Designing a nanobody against a PqqD family protein

An arginine, long, flexible and positively charged, stood out on the PqqD family protein that served as the target. It shared the site with a hydrophobic patch spread across strands and loops, and with an aspartate and an asparagine on a helix.

Target sequence: MEVTKMQISGVAKVATTADGKTVLEVAGRPAFELNRVALSIWTRLEAGQSPEEISAQIASEFKAPEELAARDVTRFIKKLKDNLLVYDEN

Starting nanobody: QVQLVESGGGLVRTGGSLRLSCAASGSPHVPDLNKWYRQAPGLQREWIATINMAGLTRYASSVEGRFTGSRENEETVYLYLNNLEPEDTAVYYCEVVYFAEGKSYWGQGTQVTVSS

Backbone model:
């Protein structure tokens, strides 16, 4: 099966700091601040959406050209994969 | 202060195997990532493997299927190098990464030499 499905590795979760910032916590420690776009991408990854689906939905949600949204989604997902916060299921 | 000790390099024939180790002492917690790189003479340093604190691994395509990373304990990870070829000759480095602290640390490297 040639499926490019992403999985959350389970070491990170979204949290809100005392001063209202949204972060990814890794092992209970705040590690990465998430802006609005990054949070939306993460939430959609948690819901099991593919990078292609996420790119289209980010473009719609933030009223951005689809090419720009795809570039940003790809760049963010690469950062997550490089840090083993997500991985390809296959 | 975190200190890294790399070991396990050496001279081995084509087809042989080695086990590299990377031990991090003085850590505030288990490293979020342990990474392996290598640098052959005249080439740029190449990422080859990452392991996270939960034991998930990821490999560069050049070594996948031959190299295996594992966590022994909170301080130590291994990289098993199998089916070695002369092209694998390089200095192998480990890096430990701490996300919340925004810091990483490097070892000084261990030499692997694969003879024909």
């Amino acid at each position: 099966m040639e499926v490019t499905k992403m999985q959350i590795s389970g070491v990170a979760k979204v949290a809100t700091t005392a001063d209202g910032k949204t972060v990814l916590e890794v092992a209970g420690r705040p590690a990465f601040e998430l802006n609005r776009v990054a949070l939306s991408i993460w939430t959609r990854l948690e819901a099991g959406q593919s990078p292609e689906e996420i790119s289209a939905q980010i473009a719609s949600e933030f009223k951005a050209p689809e090419e720009l949204a795809a570039r940003d989604v790809t760049r963010f997902i690469k950062k997550l994969k490089d840090n083993l916060l997500v991985y390809d299921e296959n | 202060q975190v200190q890294l000790v790399e070991s396990g390099g050496g001279l081995v024939r084509t087809g042989g195997s080695l086990r590299l180790s990377c031990a991090a002492s003085g850590s505030p917690h288990v490293p979020d990532l342990n990474k392996w790189y290598r640098q052959a003479p005249g080439l740029q340093r190449e990422w080859i493997a990452t392991i996270n604190m939960a034991g998930l691994t990821r490999y560069a395509s050049s070594v996948e299927g031959r190299f295996t990373g594992s966590r022994e304990n909170e301080e130590t990870v291994y990289l098993y190098l199998n089916n070695l070829e002369p092209e694998d000759t390089a200095v192998y480095y480990c890096e430990v990464v701490y996300f919340a602290e925004g810091k990483s640390y490097w070892g000084q490297g261990t030499q692997v030499t694969v003879s024909s």

All structures and changes in binding described here were computed, and none was measured at the bench. Residues are numbered sequentially along each chain, without an antibody numbering scheme. Every substitution was made in the binder, on the best design so far, which at first was the starting nanobody.

The first candidate changed aspartate 32 to glutamate, leucine 33 to phenylalanine and alanine 54 to histidine. Asp32 had formed a salt bridge with the target's Arg29, Leu33 had rested against its Asn83 and Leu84, and Ala54 had grazed its Val11. The variant was predicted to lose much of its affinity and could not be placed reliably. All three side chains grew, so crowding was plausible.

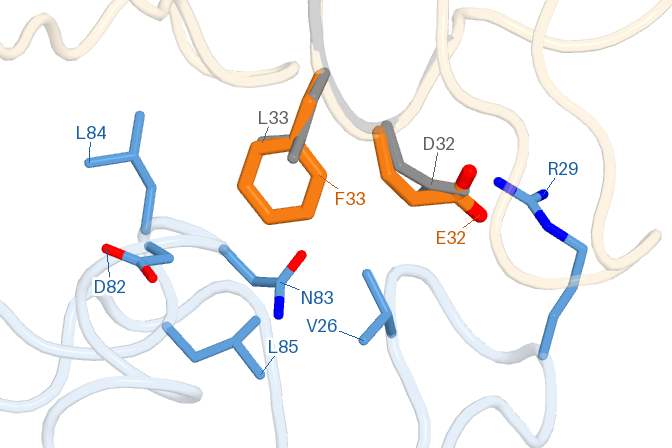
Leucine 33 to phenylalanine and aspartate 32 to glutamate, overlaid on the earlier pose, with old side chains gray, new ones orange and target residues, including Arg29, Asn83 and Leu84, blue. Here and below, any dashes link polar atoms that lie close in one sampled model; the discussion ignores those that don't recur across predictions.

Next came histidine 29 to arginine, phenylalanine 99 to isoleucine and alanine 100 to leucine. His29 had hydrogen-bonded to the target's Arg29, Phe99 had lain against its Val26, Ala31, Phe32 and Asn83, and Ala100 had brushed its residues 29 to 31. In the prediction, this binder ranked below the starting design. Its position was uncertain, though the new arginine may have repelled the target's.

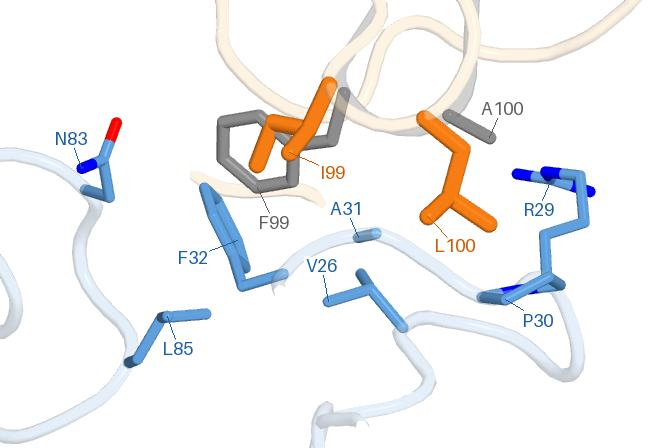
Phenylalanine 99 to isoleucine and alanine 100 to leucine, overlaid on the earlier pose near the target's Val26, Ala31 and Phe32.

Aspartate 32 to leucine and phenylalanine 99 to alanine replaced the partner of the target's Arg29 and the ring on its hydrophobic patch. Set against the starting design, the candidate's computed binding was far inferior. No dependable arrangement emerged, perhaps because nothing in this setting made up for the two lost interactions.

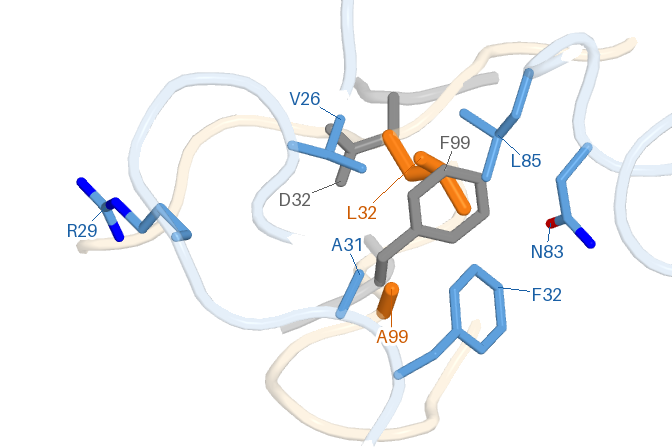
Phenylalanine 99 to alanine and aspartate 32 to leucine, with the target's Arg29, Ala31 and Phe32.

Another candidate combined proline 28 to threonine, arginine 58 to lysine and phenylalanine 99 to leucine. Pro28 had made no lasting contact, Arg58 had leaned on the target's Leu84, and Phe99 had covered the patch around its Phe32. The variant was expected to bind much less tightly. Without a trustworthy structure, no single substitution could be blamed.

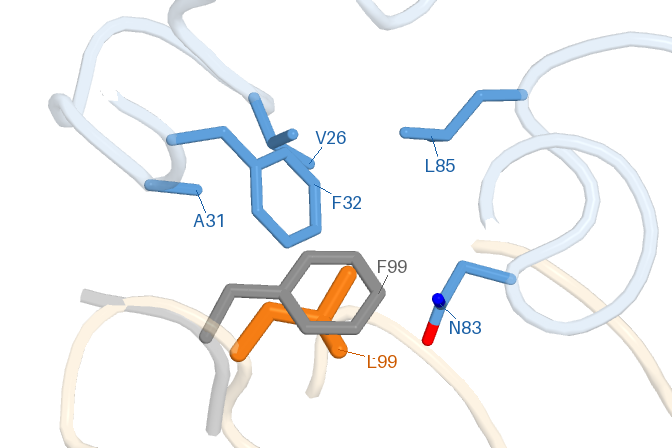
Phenylalanine 99 to leucine, with the target's Val26, Ala31 and Phe32.

Phenylalanine 99 to alanine was then paired with alanine 100 to leucine, moving bulk from the CDR3 residue that covered the target's Ala31 and Phe32 to a neighbor that had only skimmed the surface. The variant lost predicted affinity. The binder shifted, and Leu100 took up contact with those two residues. The binder's Val30, Asn52 and Ala54 gained interactions, but these apparently did not offset losing the Asp32 salt bridge and the contacts of His29 with the target's Arg29 and Leu33 with its Leu84.

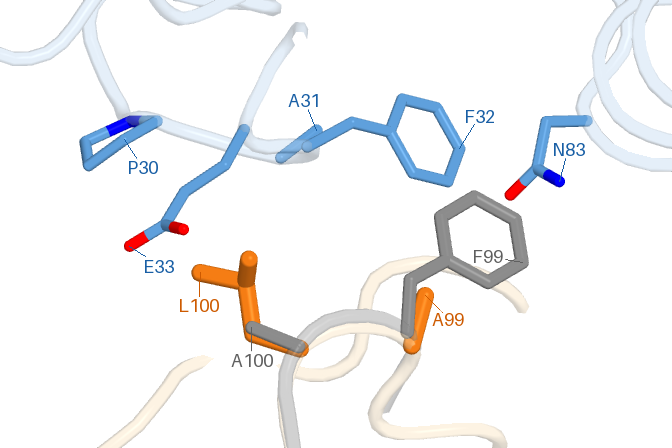
Phenylalanine 99 to alanine and alanine 100 to leucine near the target's Ala31 and Phe32, with the old binder overlaid on the new pose.

Lysine 35 to tyrosine and threonine 50 to isoleucine altered one residue that had grazed the target's Asp82 and another that had pressed against its Leu84. This binder was predicted to rank far below the starting design, and its placement was unresolved. Removing a positive charge near an aspartate or adding bulk beside the target's Leu84 could have been responsible.

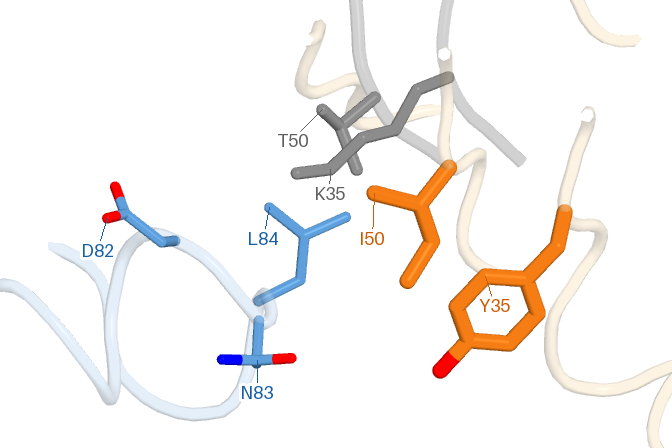
Threonine 50 to isoleucine and lysine 35 to tyrosine, with the target's Asp82, Asn83 and Leu84.

The next substitutions were valine 30 to proline and methionine 53 to leucine. Val30 had lightly touched the target's Arg29, while Met53 had nestled against its Val11, Val26 and Ala27. Compared with the starting design, modelled binding was superior, and both substitutions were carried forward. Pro30 kept the light touch, Leu53 only brushed the target's Ala27, and the binder's Arg58 gained a salt bridge with the target's Asp82. That bridge, or a CDR1 stiffened by proline, may have outweighed the lost packing.

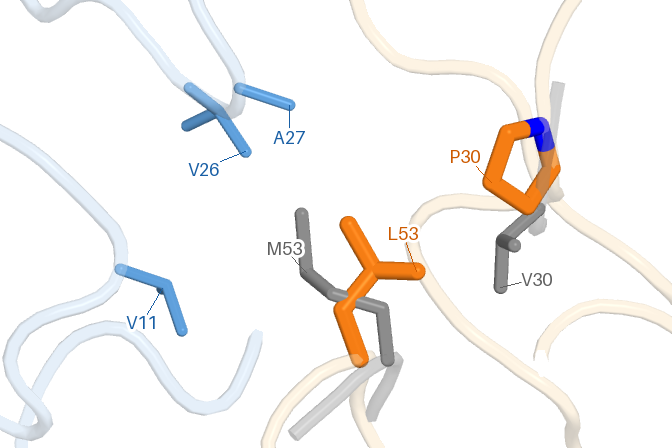
Methionine 53 to leucine and valine 30 to proline, with the target's Val11, Val26 and Ala27.

On this background came aspartate 32 to leucine, arginine 58 to lysine and phenylalanine 99 to alanine. The old residues had supplied salt bridges to the target's Arg29 and Asp82, along with packing on its Leu84 and around its Phe32. The candidate was expected to bind more tightly and became the best design so far.

The binder shifted, and Leu32 settled on the target's Ala31 and Phe32, which Ala99 had largely vacated. Lys58 kept the Leu84 contact without the salt bridge. The binder's Pro30 and Leu53 now lay against the target's Arg29, and Asn52 hydrogen-bonded to the backbone of its Asn83, while His29 let go of that arginine and Leu33 left Leu84. CDR1 had seemingly taken over the hydrophobic patch from CDR3. The same pair at 32 and 99 had fared badly earlier, so its value apparently depended on the residues at 30, 53 or 58.

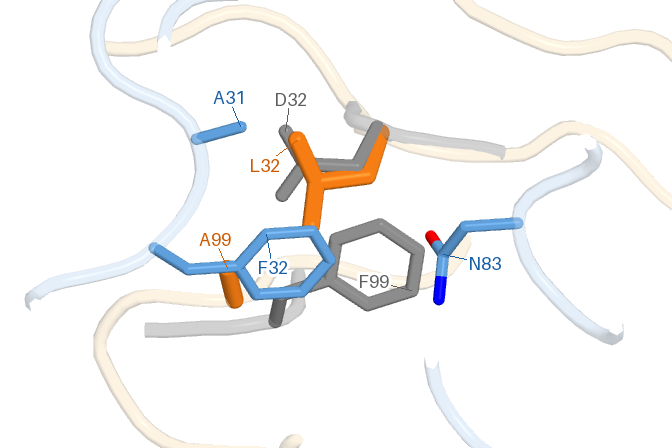
Phenylalanine 99 to alanine and aspartate 32 to leucine near the target's Ala31, Phe32 and Asn83, with the old binder overlaid on the new pose.

Leucine 33 to threonine and asparagine 52 to phenylalanine followed. Leu33 had rested on the target's Asn83, and Asn52 had bonded to that residue's backbone while touching its Leu84. The variant was predicted to lose a great deal of affinity, with no settled binding position. A phenyl ring cannot replace an amide's hydrogen bond, which may have contributed.

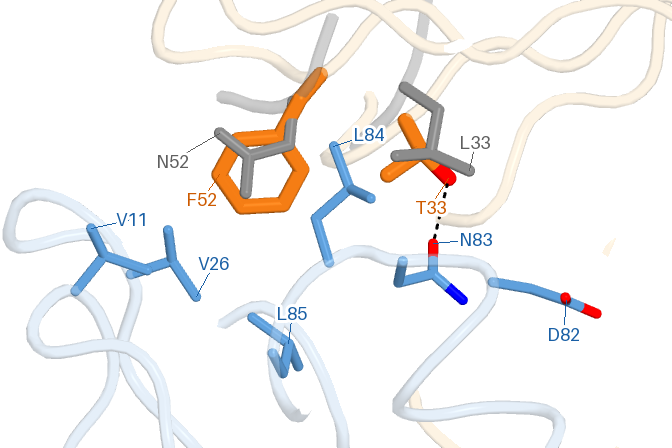
Asparagine 52 to phenylalanine and leucine 33 to threonine, with the target's Asn83 and Leu84.

Proline 30 to tyrosine came with lysine 103 to arginine. The proline had lain against the target's Arg29, whereas Lys103 had made no regular contact. This binder likely ranked above the best design so far in predicted binding, and both substitutions were kept. Tyr30 lay against the target's Arg29 and Pro30 and hydrogen-bonded to that proline's backbone. Aromatic rings stack well on both arginine and proline, and Arg103 stayed out of contact, so the tyrosine was the likelier cause, though it was not tested alone.

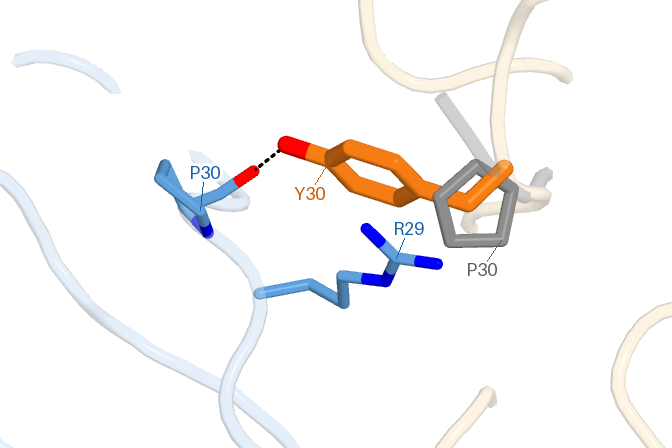
Proline 30 to tyrosine, with the target's Arg29 and Pro30.

The following candidate carried proline 28 to threonine, tyrosine 30 to proline and alanine 100 to leucine. Of the old residues, only Tyr30 had steadily engaged the target, at its Arg29 and Pro30. Against the best design so far, computed binding was inferior. Thr28 grazed the target's Arg29 and Leu100 reached its Ala31 and Phe32, but the restored proline held only the arginine. The added contacts apparently did not replace the tyrosine's.

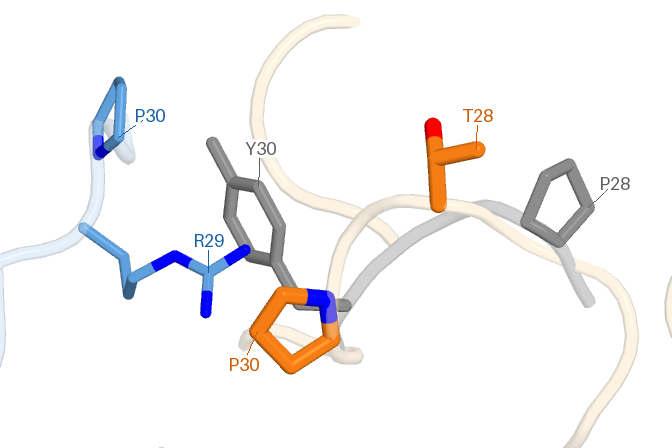
Tyrosine 30 to proline and proline 28 to threonine, with the target's Arg29 and Pro30.

Proline 28 to threonine and tyrosine 30 to proline were also combined with asparagine 34 to threonine, at a position with no steady target contact. The variant was expected to bind less tightly. Thr34 stayed clear, Thr28 brushed the target's Arg29, and position 30 again lost its hold on the target's Pro30, the probable cost.

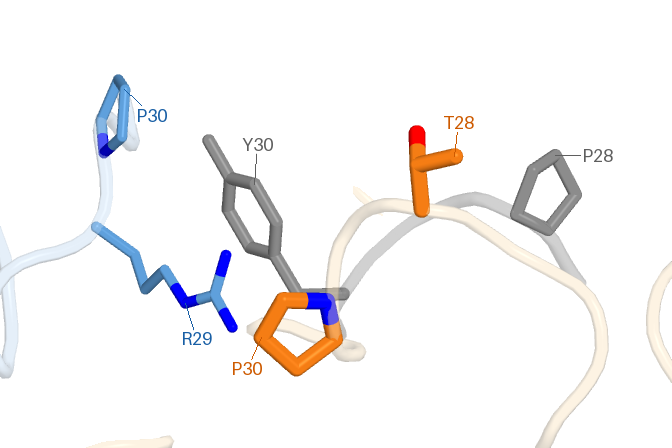
Tyrosine 30 to proline and proline 28 to threonine beside the target's Arg29 and Pro30.

Histidine 29 to leucine and alanine 100 to leucine changed two residues that no longer touched the target consistently. The variant lost affinity in the prediction. Leu29 remained out of contact, while Leu100 met the target's Pro30 and Ala31. The contacts did not explain the loss.

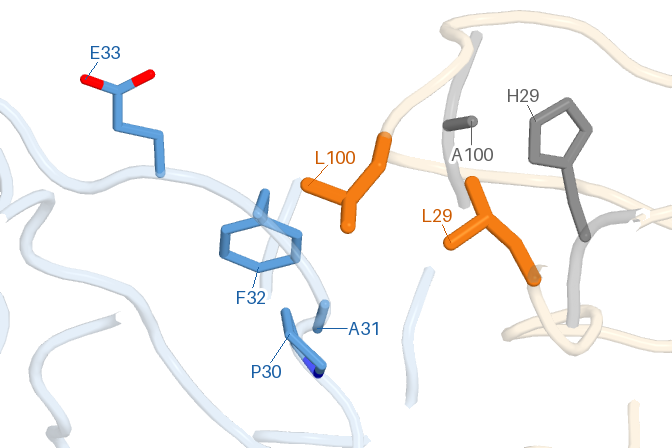
Alanine 100 to leucine and histidine 29 to leucine, with the target's Pro30, Ala31 and Phe32.

Next were tyrosine 30 to glutamate, threonine 50 to alanine and asparagine 52 to tryptophan. Tyr30 had covered the target's Arg29 and Pro30, Thr50 and Asn52 had flanked its Leu84, and Asn52 had bonded to its Asn83 backbone. The binder was predicted to rank far below the best design so far and could not be positioned convincingly. Two residues that bonded to the target's backbone had gone at once, and tryptophan may have been too large.

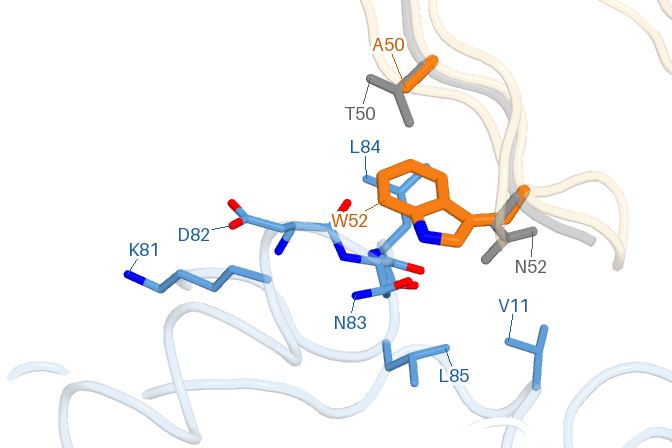
Asparagine 52 to tryptophan and threonine 50 to alanine, overlaid on the earlier pose near the target's Asn83 and Leu84.

Tyrosine 30 to phenylalanine, leucine 32 to isoleucine and threonine 50 to phenylalanine altered the contacts with the target's Arg29 and Pro30, its Ala31 and Phe32, and its Leu84, respectively. Set against the best design so far, modelled binding was far inferior, and the geometry was uncertain. The missing hydroxyl, the different branching at 32 and the bulk at 50 were all possible causes.

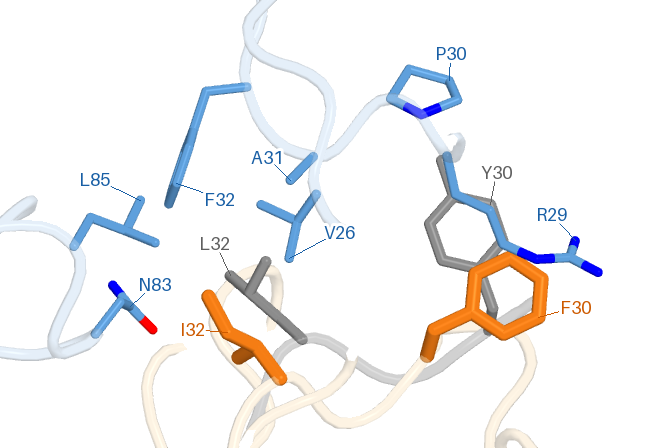
Leucine 32 to isoleucine and tyrosine 30 to phenylalanine, with the target's Arg29, Pro30, Ala31 and Phe32.

Proline 28 to threonine and tyrosine 30 to proline then appeared without a third substitution, again replacing a residue out of contact and the ring on the target's Arg29 and Pro30. The candidate was expected to bind less tightly. As before, Thr28 grazed the arginine and the backbone hydrogen bond vanished. This pair was therefore enough to lower predicted binding, probably through loss of the tyrosine.

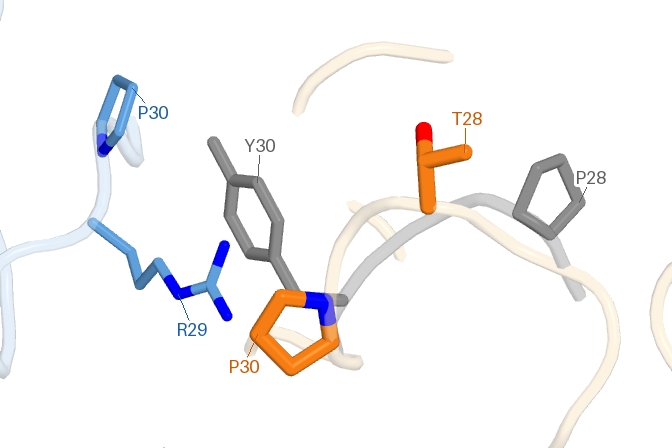
Tyrosine 30 to proline and proline 28 to threonine, shown with the target's Arg29 and Pro30.

Leucine 53 to phenylalanine and lysine 58 to aspartate changed CDR2 residues that had rested on the target's Ala27 and Arg29 and on its Leu84, respectively. The variant suffered a large predicted loss of affinity and had no reliable placement. The ring may have been too bulky, or the new negative charge repelled by the target's Asp82.

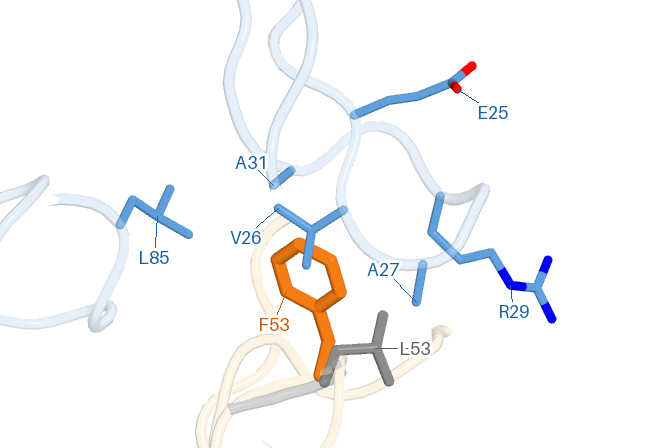
Leucine 53 to phenylalanine, overlaid on the earlier pose near the target's Val26, Ala27 and Arg29.

Tyrosine 30 to asparagine and lysine 58 to arginine replaced the ring on the target's Arg29 and Pro30 and the side chain on its Leu84. In the prediction, this binder ranked far below the best design so far, and its orientation was unclear. Losing the ring was a plausible cause, but arginine at 58, although accommodated earlier, might not have suited the shifted pose.

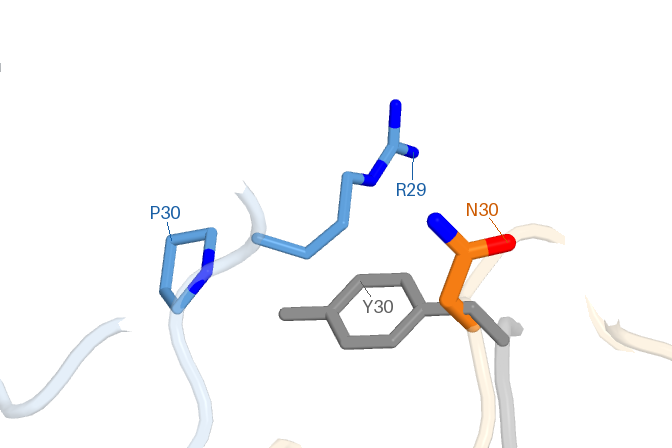
Tyrosine 30 to asparagine, with the target's Arg29 and Pro30.

Leucine 33 to proline was paired with leucine 56 to tyrosine. Leu33 had contacted the target's Asn83, and Leu56 its Val11 and Leu84. Compared with the best design so far, computed binding was far inferior, with no credible complex to inspect. Proline may have distorted CDR1, or tyrosine may have overfilled the space.

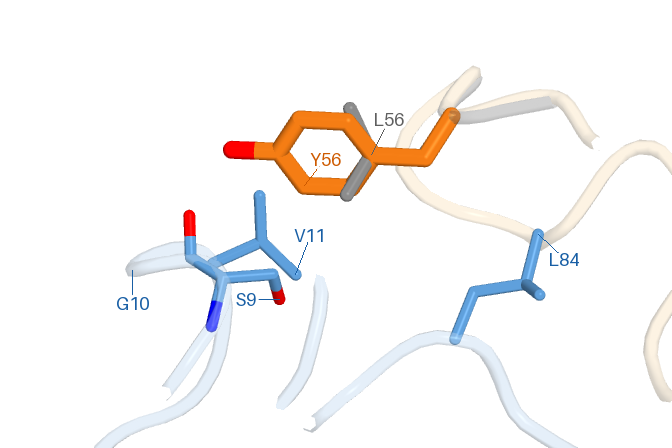
Leucine 56 to tyrosine, overlaid on the earlier pose near the target's Val11 and Leu84.

The best design overall was the candidate that introduced Tyr30 and Arg103, and it also carried Leu32, Leu53, Lys58 and Ala99. It had a confidently modelled interface and was predicted to bind far better than the starting nanobody.

Final sequence: QVQLVESGGGLVRTGGSLRLSCAASGSPHYPLLNKWYRQAPGLQREWIATINLAGLTKYASSVEGRFTGSRENEETVYLYLNNLEPEDTAVYYCEVVYAAEGRSYWGQGTQVTVSS

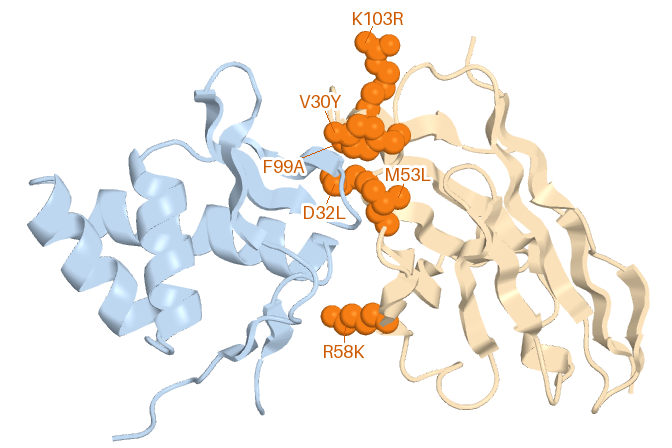
The whole final complex, with the target pale blue, the binder pale orange and side chains that differ from the start as orange spheres.

The predictions favored an interface carried by CDR1 and CDR2. In CDR1, they favored tyrosine at 30, offering a ring and a hydrogen bond to the target's Arg29 and Pro30 region, and leucine at 33 against its Asn83. Leucine at 32 suited the target's Ala31 and Phe32 when accompanied by alanine at 99 and the other retained substitutions. In CDR2, Asn52 provided a compact polar partner for the target's Asn83 backbone, while Thr50, Ala54, Leu56 and Lys58 covered its Val11 and Leu84 between them. The target's Arg29 was also met by the binder's Leu53 and by a salt bridge from framework Glu74.

The predictions disfavored candidates that replaced Tyr30, put aromatic bulk at 50, 52, 53 or 56, altered Leu33, placed an acid at 58 or added leucine at 100. Because substitutions always came in groups, these were warnings about combinations, and the part played by each residue remained an inference.